The target is a response regulator from Bacteroidota, or possibly just one domain of it. The site combines a long stretch of loop and short strand with a neighboring helical surface, where a few hydrophobic side chains lie among many lysines and arginines.

Target sequence: MKILIIEDDKIKIERLSNFLETHVIVTKESFQSGMSELKRDHEEYDLLILDMTIPLWEKGLNDLGGNYEQFGGEKILREMKRRKIFLPTILFTMFDVFPTKEGNLTFDEINAIFKDLFTSFYIGAVFYNANEDNWQIDMSDLILELEK

The starting design is a 94-residue minibinder: GKSVEVNAAVDDEDGTIYLFVFYHDEDDDDTVFLPGVTNGVSKDFVKKTIPKIAKKLLKVFEKVNVDDLDSLELTKDSITVIYDDGSTVTVDLN

Folding the sequences together gives this model.
């Protein structure tokens, strides 16, 4: 498969790339670069692996003002839906609490909400614990579901 | 309600200024993103103008089908909103 990864954590990128070594991997490290790639070339990919928290822009750009948003991954999913970019997507995140205006959501709650909101392309979510490898089983299970 | 969020950043290497515009419709739980570029404006101008850009764009986005929008461009005198088909709507900043 050709897999797009939108993730800014170098350690998570390295672990994903090693785990997915039999695939072609392209990595983007921000909302800006990730959305640009999706707009231009999404049809070249088989899968998106997406972190929930990514910076709005990559290193090398300096902030001139405005509000930084913590949940850039959700904005990617919403833009994909609006632009009809139906690239199968797996969320890959280390967070199990997701703040909203109405309170905090758990990992399972946000996963259920995204399955409902993004039914055309959202596959599911994998919880990443840096000290464990169990995310590999969950990731393999979701990738196997996609290939069916 | 409805709102517009405008963020901006500059590339240190070539001085290019980027805009990241979000249109929020909280009643429909919907958010639209529009990337933007600038032409002929300084960092200080952009930084000072963010609130005005947000106000002007809110009025535009309430009048158009935002699903058809691709991007935008800022000059010192105007904001140009660019549709997927390449057509445009230009709004005076002043």
């Amino acid at each position: 498969m050709k897999i797009l990864i939108i993730e800014d954590d170098k350690i998570k990128i390295e672990r994903l790339s090693n785990f997915l070594e039999t695939h072609v991997i392209v990595t983007k490290e921000s909302f800006q670069s990730g959305m640009s790639e999706l707009k231009r070339d999404h049809e070249e990919y088989d899968l998106l692996i997406l972190d929930m928290t990514i910076p709005l822009w990559e290193k090398g750009l300096n902030d001139l003002g405005g509000n930084y948003e913590q949940f850039g991954g959700e904005k990617i999913l919403r833009e994909m839906k609006r632009r009809k970019i139906f690239l199968p997507t797996i969320l890959f995140t280390m967070f199990d609490v997701f703040p909203t205006k109405e309170g905090n959501l758990t990992f399972d709650e946000i996963n259920a909400i995204f399955k409902d909101l993004f039914t055309s392309f959202y596959i599911g979510a994998v919880f990443y614990n840096a000290n464990e490898d169990n995310w590999q089983i969950d990731m393999s299970d979701l990738i196997l579901e996609l290939e069916k | 309600g409805k709102s517009v969020e405008v963020n901006a950043a500059v590339d240190d290497e070539d001085g290019t200024i980027y805009l990241f515009v979000f249109y929020h419709d909280e009643d429909d739980d919907d958010t639209v993103f529009l990337p933007g570029v600038t032409n002929g404006v300084s960092k200080d101008f952009v930084k000072k103008t963010i609130p005005k850009i947000a106000k002007k764009l809110l009025k535009v986005f309430e009048k158009v089908n935002v699903d058809d929008l691709d991007s935008l461009e800022l000059t010192k005198d105007s904001i140009t909103v660019i549709y997927d088909d390449g057509s445009t709507v230009t709004v005076d900043l002043n």

All structures here are computed, and every change in binding is a prediction rather than a measurement.

At the start, the binder's first strand pairs backbone to backbone with target Asn62, Leu64 and Gly65, while its first helix rests against the same segment. The second strand covers target Leu56 and Trp57. The third strand and the residues around binder Asp70 meet the helix carrying target Lys75, Arg78, Glu79, Arg82 and Arg83. Mutations always refer to the binder, and each mutant is built on the running best, initially the starting design.

The first mutant is Lys43Phe, in the first helix, where the lysine leans on target Leu64. This mutation is expected to weaken the complex. The phenylalanine still touches Leu64, but the first strand's contacts shift: binder Asn7 loses its hydrogen bond to the backbone of target Asn67, and Ala8 loses its pairing with target Gly65. A rigid ring here may disturb the strand pairing nearby.

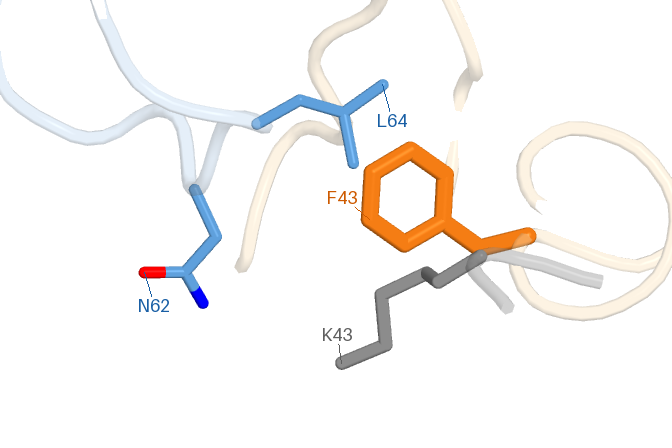
Lys43Phe beside target Asn62 and Leu64, with the old side chain in gray, the new one in orange and target residues in blue. The close-ups each come from a single predicted structure, whose polar contacts are dashed; the text goes by what most predictions agree on, which may be fewer bonds.

Lys43Glu reverses the charge at that same Leu64 contact. The resulting complex is likely no different in strength from the running best. Glutamate also lies against Leu64, though binder Asn7 slips off target Leu56 and Phe22 off target Lys75. A flexible aliphatic stem seems to be enough here, whichever charge it carries. Lys43 stays.

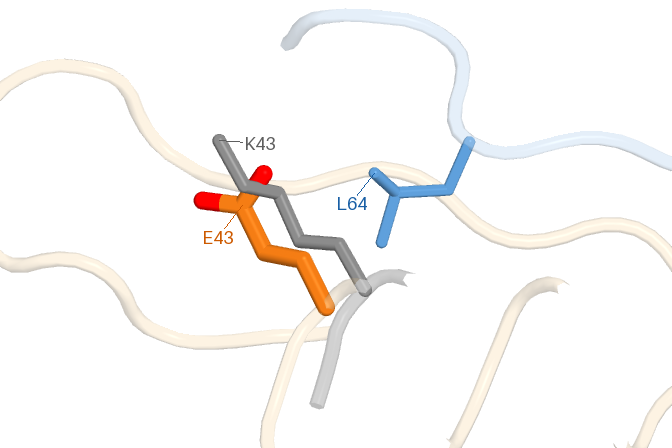
Lys43Glu with target Leu64.

Asp11Ser shortens a first-strand residue that rests on target Leu61. With this mutation, affinity will probably stay put. Serine only grazes target Gly60 and Leu61, which suggests the aspartate's contact contributes little. The mutation is not kept.

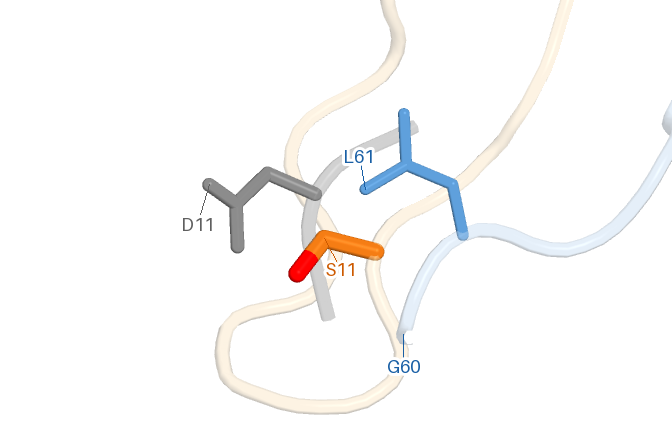
Asp11Ser with target Gly60 and Leu61.

Ala8Val falls in the middle of the strand pairing, where the alanine makes backbone hydrogen bonds to target Leu64 and Gly65 and also sits against the Leu64 side chain. The interaction is predicted to suffer. Valine preserves those contacts, but binder Ile17 loses touch with Leu64. Although valine generally suits strands, its branch may crowd the space Leu64 occupies.

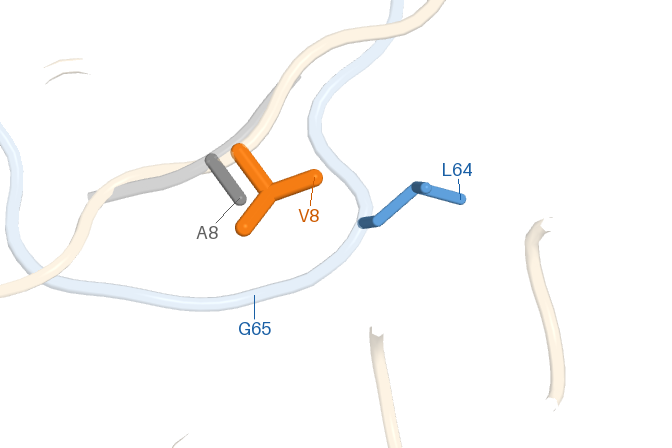
Ala8Val with target Leu64 and Gly65.

Ile50Val trims a methylene from a helix residue that touches target Gly65. In predicted binding, this is neither a gain nor a loss. Valine has no lasting contact with the target, so the touch on Gly65 looks dispensable. The running best keeps Ile50.

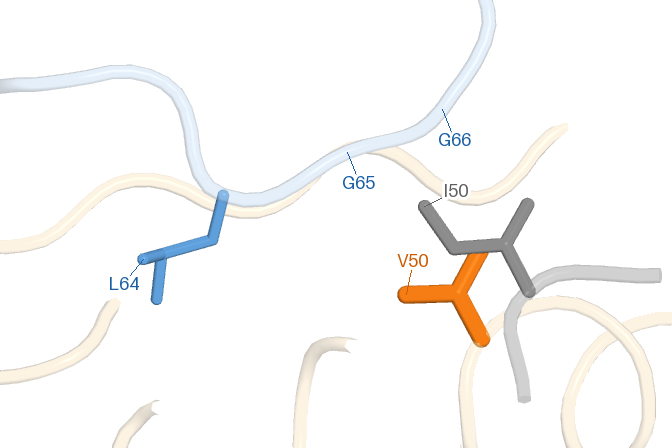
Ile50Val near target Leu64, Gly65 and Gly66.

Lys47Leu replaces the other helix lysine lying against target Leu64. It is expected to weaken the complex. Leucine holds on to Leu64, while binder Ile50 comes away from target Gly65. Since the valine mutant gives up that contact at no apparent cost, the contacts don't readily explain this result.

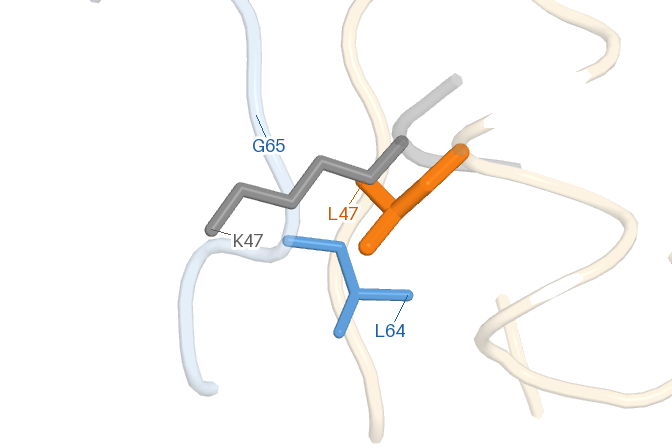
Lys47Leu with target Leu64 and Gly65.

Ala8Phe puts an aromatic ring at the alanine that pairs with target Leu64 and Gly65. This complex is likely looser than with the running best. No reliable bound arrangement emerges, so there are no new contacts to describe, but a lack of room would fit the valine result.

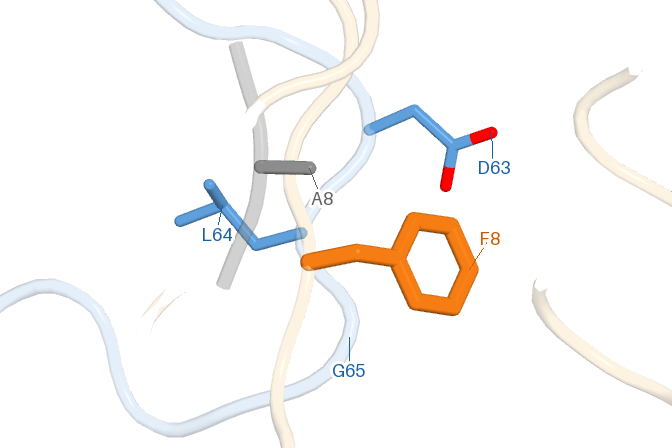
Ala8Phe near target Asp63, Leu64 and Gly65.

Asp12Asn/Phe33Gln changes both ends of the interface. Asp12, in a loop, hydrogen bonds to target Asn62. Phe33, in the third strand, lies against target Phe31 and Glu79, and its backbone bonds to Glu79, Arg82 and Arg83. Affinity will probably be unchanged by the pair.

Asn12 keeps the bond to Asn62. Gln33 still touches Phe31 and Glu79 and adds a hydrogen bond to the backbone of target Lys75, but of the old backbone bonds only that to Arg83 remains. Neutral amides seem tolerable at both positions, although one mutation could be masking the other. Neither is carried forward.

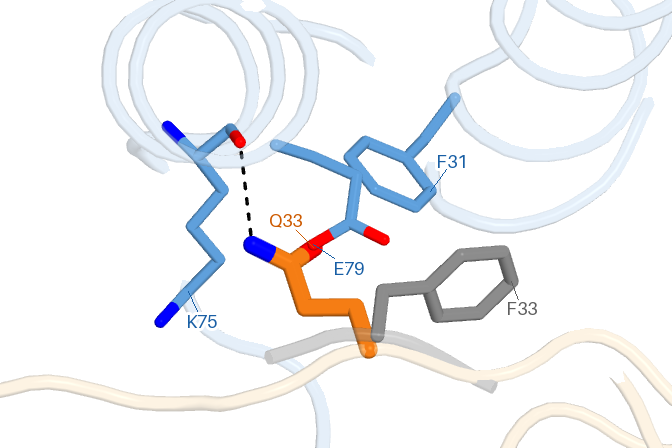
Phe33Gln with target Phe31, Lys75 and Glu79.

His24Tyr alters a second-strand residue that only brushes target Lys75. The interaction is predicted to benefit. Tyrosine forms a hydrogen bond to Lys75, plausibly because its hydroxyl reaches farther than the histidine ring can. This mutant becomes the running best.

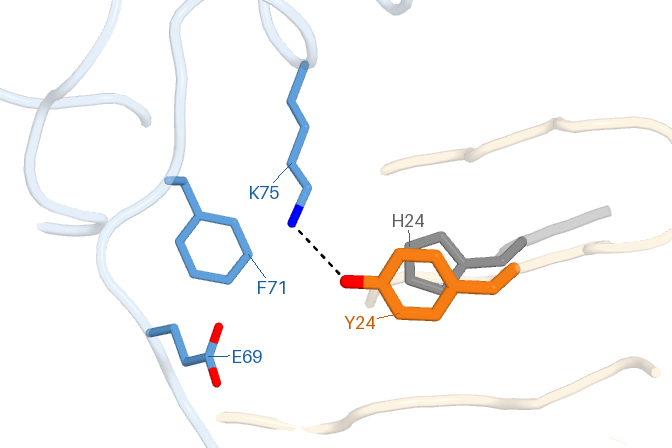
His24Tyr near target Glu69, Phe71 and Lys75.

Phe33Lys places a positive charge where the ring meets target Phe31 and Glu79. For predicted binding, it is a large step backward, and the binder finds no convincing placement on the target. Glu79 might look like a partner for lysine, but the same helix presents Lys75, Arg78, Arg82 and Arg83. Given that neutral glutamine is tolerated in the double mutant, charge repulsion is a likelier cause than loss of the ring alone.

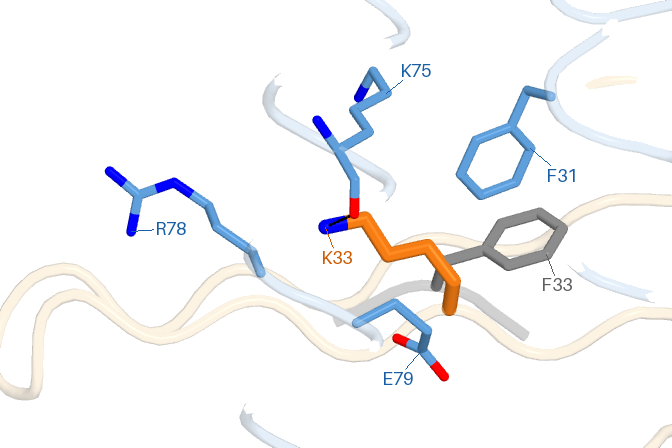
Phe33Lys near target Phe31, Lys75, Arg78 and Glu79.

Phe33Tyr adds a hydroxyl to that same ring against target Phe31 and Glu79. The mutation is expected to strengthen the complex. Tyrosine retains both contacts and also reaches target Met35, and its backbone bonds to Arg83 as well as Glu79 and Arg82. The longer, uncharged side chain probably fills this patch more completely. Tyr33 joins Tyr24 in the running best.

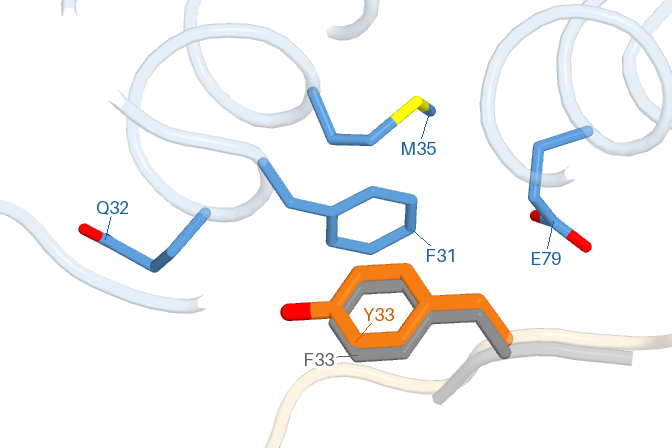
Phe33Tyr with target Phe31, Gln32, Met35 and Glu79.

Ala8Leu returns to the alanine paired with target Leu64 and Gly65. The complex is likely looser than with the running best. Leucine touches Leu64, but both backbone bonds are gone, binder Asn7 lets go of target Gly66 and Asn67, and Ile17 leaves Leu64. Taken with valine and phenylalanine, this suggests that the strands pair best when position 8 is small.

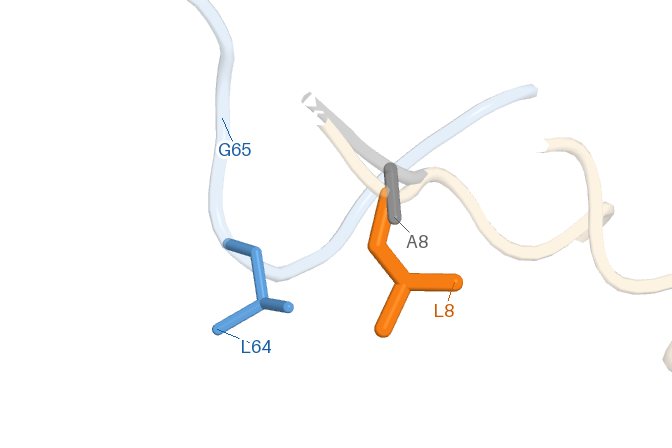
Ala8Leu with target Leu64 and Gly65.

In Glu5Asn/Thr31Ser, the first-strand glutamate scarcely reaches target Asn67, while the third-strand threonine rests on target Lys75. Affinity will probably increase with this pair. Asn5 makes no steady contact, and Ser31 only skims target Lys75, Arg78, Glu79 and Arg82. The contacts offer no clear explanation, and neither mutation can be credited alone. Both enter the running best.

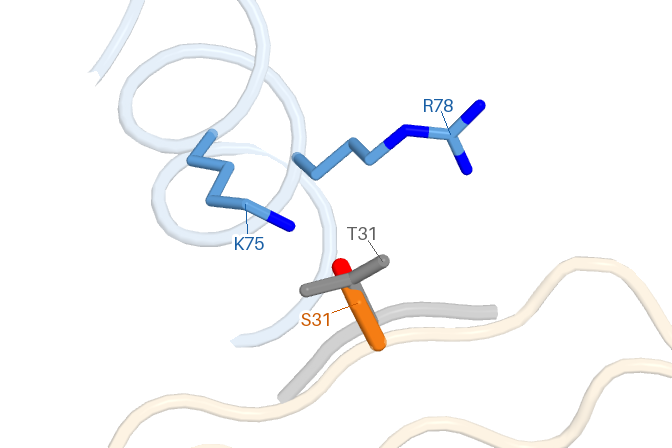
Thr31Ser with target Lys75 and Arg78.

Ile50Leu moves the branch point of the helix residue touching target Gly65. The interaction is predicted to be unaffected. Leucine maintains the contact, while binder Asn7 loses a touch on target Tyr68. As with valine, the exact aliphatic shape seems to matter little, and Ile50 remains.

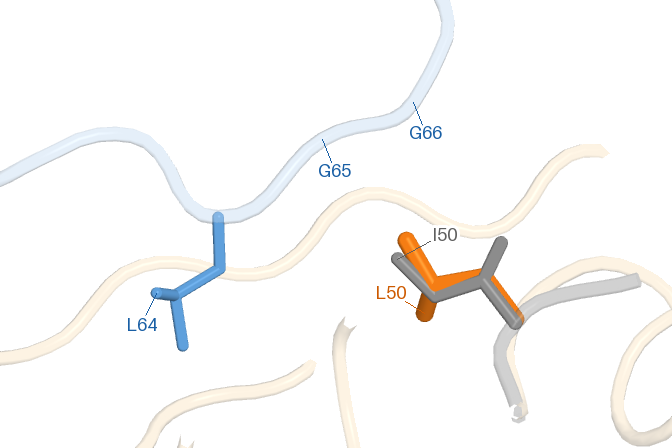
Ile50Leu near target Leu64, Gly65 and Gly66.

Phe20Ala removes a second-strand ring that lies against target Gln32, Leu56 and Trp57. In terms of predicted binding, it is an improvement over the running best. Alanine gives up Gln32 but still touches Leu56 and Trp57. Elsewhere, binder Tyr18 gains target Trp57, Pro35 meets target Lys39, and Glu26 forms a salt bridge with target Lys101, while Asn7 and Ile17 lose contact with target Tyr68 and Leu64, respectively. The ring may have been propping the surfaces apart, so that removing it lets the sheet settle. Ala20 is carried forward.

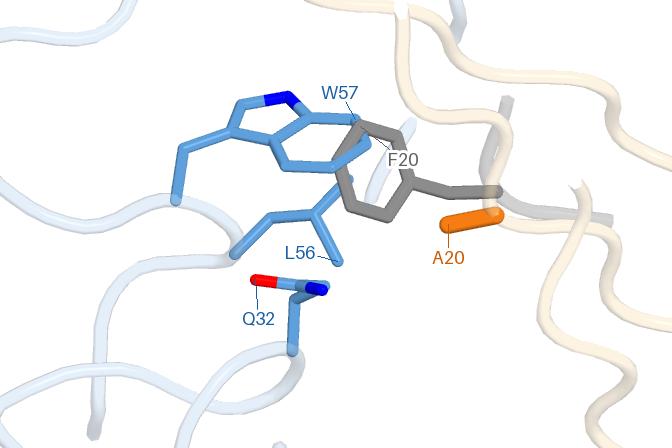
Phe20Ala with target Gln32, Leu56 and Trp57.

Phe22Leu changes the next ring along that strand, which contacts target Phe31, Leu56, Tyr68 and Lys75. It is expected to leave the strength of the complex unchanged. Leucine keeps only Lys75 and picks up target Gln70 and Phe71. Binder Ala20 also reaches Phe71, and Asn5 bonds to the backbone of target Asn67. The new contacts may roughly repay the lost ones. Phe22 is retained.

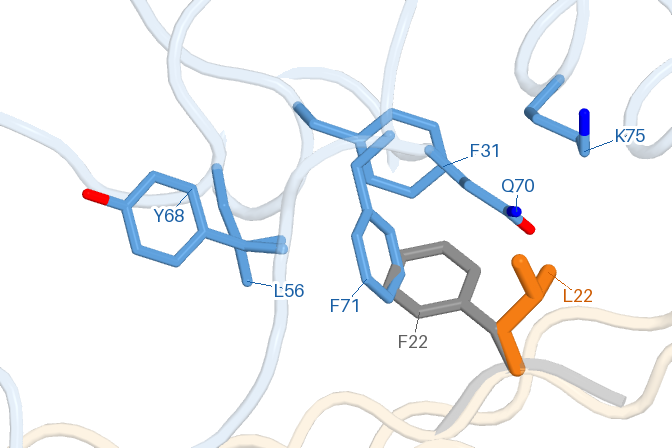
Phe22Leu among target Phe31, Leu56, Tyr68, Gln70, Phe71 and Lys75.

Ser31Gly/Lys47Asn changes two residues that now make only glancing contact, the serine with target Arg78, Glu79 and Arg82, and the lysine with target Leu64. This complex is likely about as tight as the running best. Gly31 just brushes Glu79, Asn47 hydrogen bonds to the backbone of Leu64, and binder Asp29 loses its backbone bond to Arg78. The gain and loss may cancel, though the two mutations cannot be separated. Neither is kept.

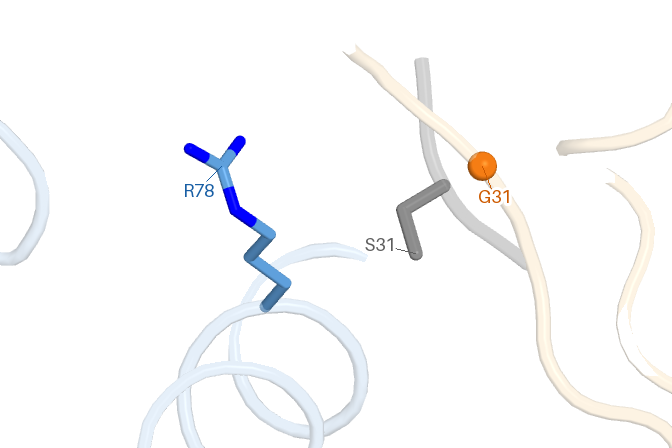
Ser31Gly with target Arg78.

The best design overall is therefore Glu5Asn/Phe20Ala/His24Tyr/Thr31Ser/Phe33Tyr. It is predicted to bind far better than the starting design, with a confidently modelled interface.

Final sequence: GKSVNVNAAVDDEDGTIYLAVFYYDEDDDDSVYLPGVTNGVSKDFVKKTIPKIAKKLLKVFEKVNVDDLDSLELTKDSITVIYDDGSTVTVDLN

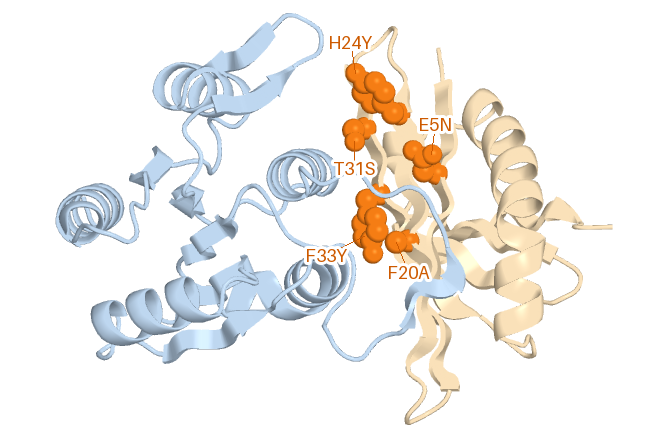
The whole final complex, with the target in pale blue, the binder in pale orange and the side chains that differ from the start as orange spheres.

So what does this target want? The predictions favor a binder strand that pairs with target Asn62, Leu64 and Gly65 through the backbone of positions 8 and 10, with a small alanine at 8. Over target Leu56 and Trp57, they prefer alanine to phenylalanine at 20, flanked by Tyr18 and either phenylalanine or leucine at 22. Tyrosine is favored at 33, against target Phe31, Met35 and Glu79. It is also favored at 24, although its bond to target Lys75 is not among the final model's steady contacts.

Acidic binder residues complement the basic surface, with Asp29 meeting target Arg78, Asp70 meeting Lys39 and Arg83, and Glu26 meeting Lys101, though none of these is tested by mutation. Positions 11 and 50 tolerate the modest changes tried, and asparagine at 5 with serine at 31 is supported only as a pair. The predictions argue against larger side chains at 8, against phenylalanine at 43 or leucine at 47 in place of polar residues, and most strongly against lysine at 33.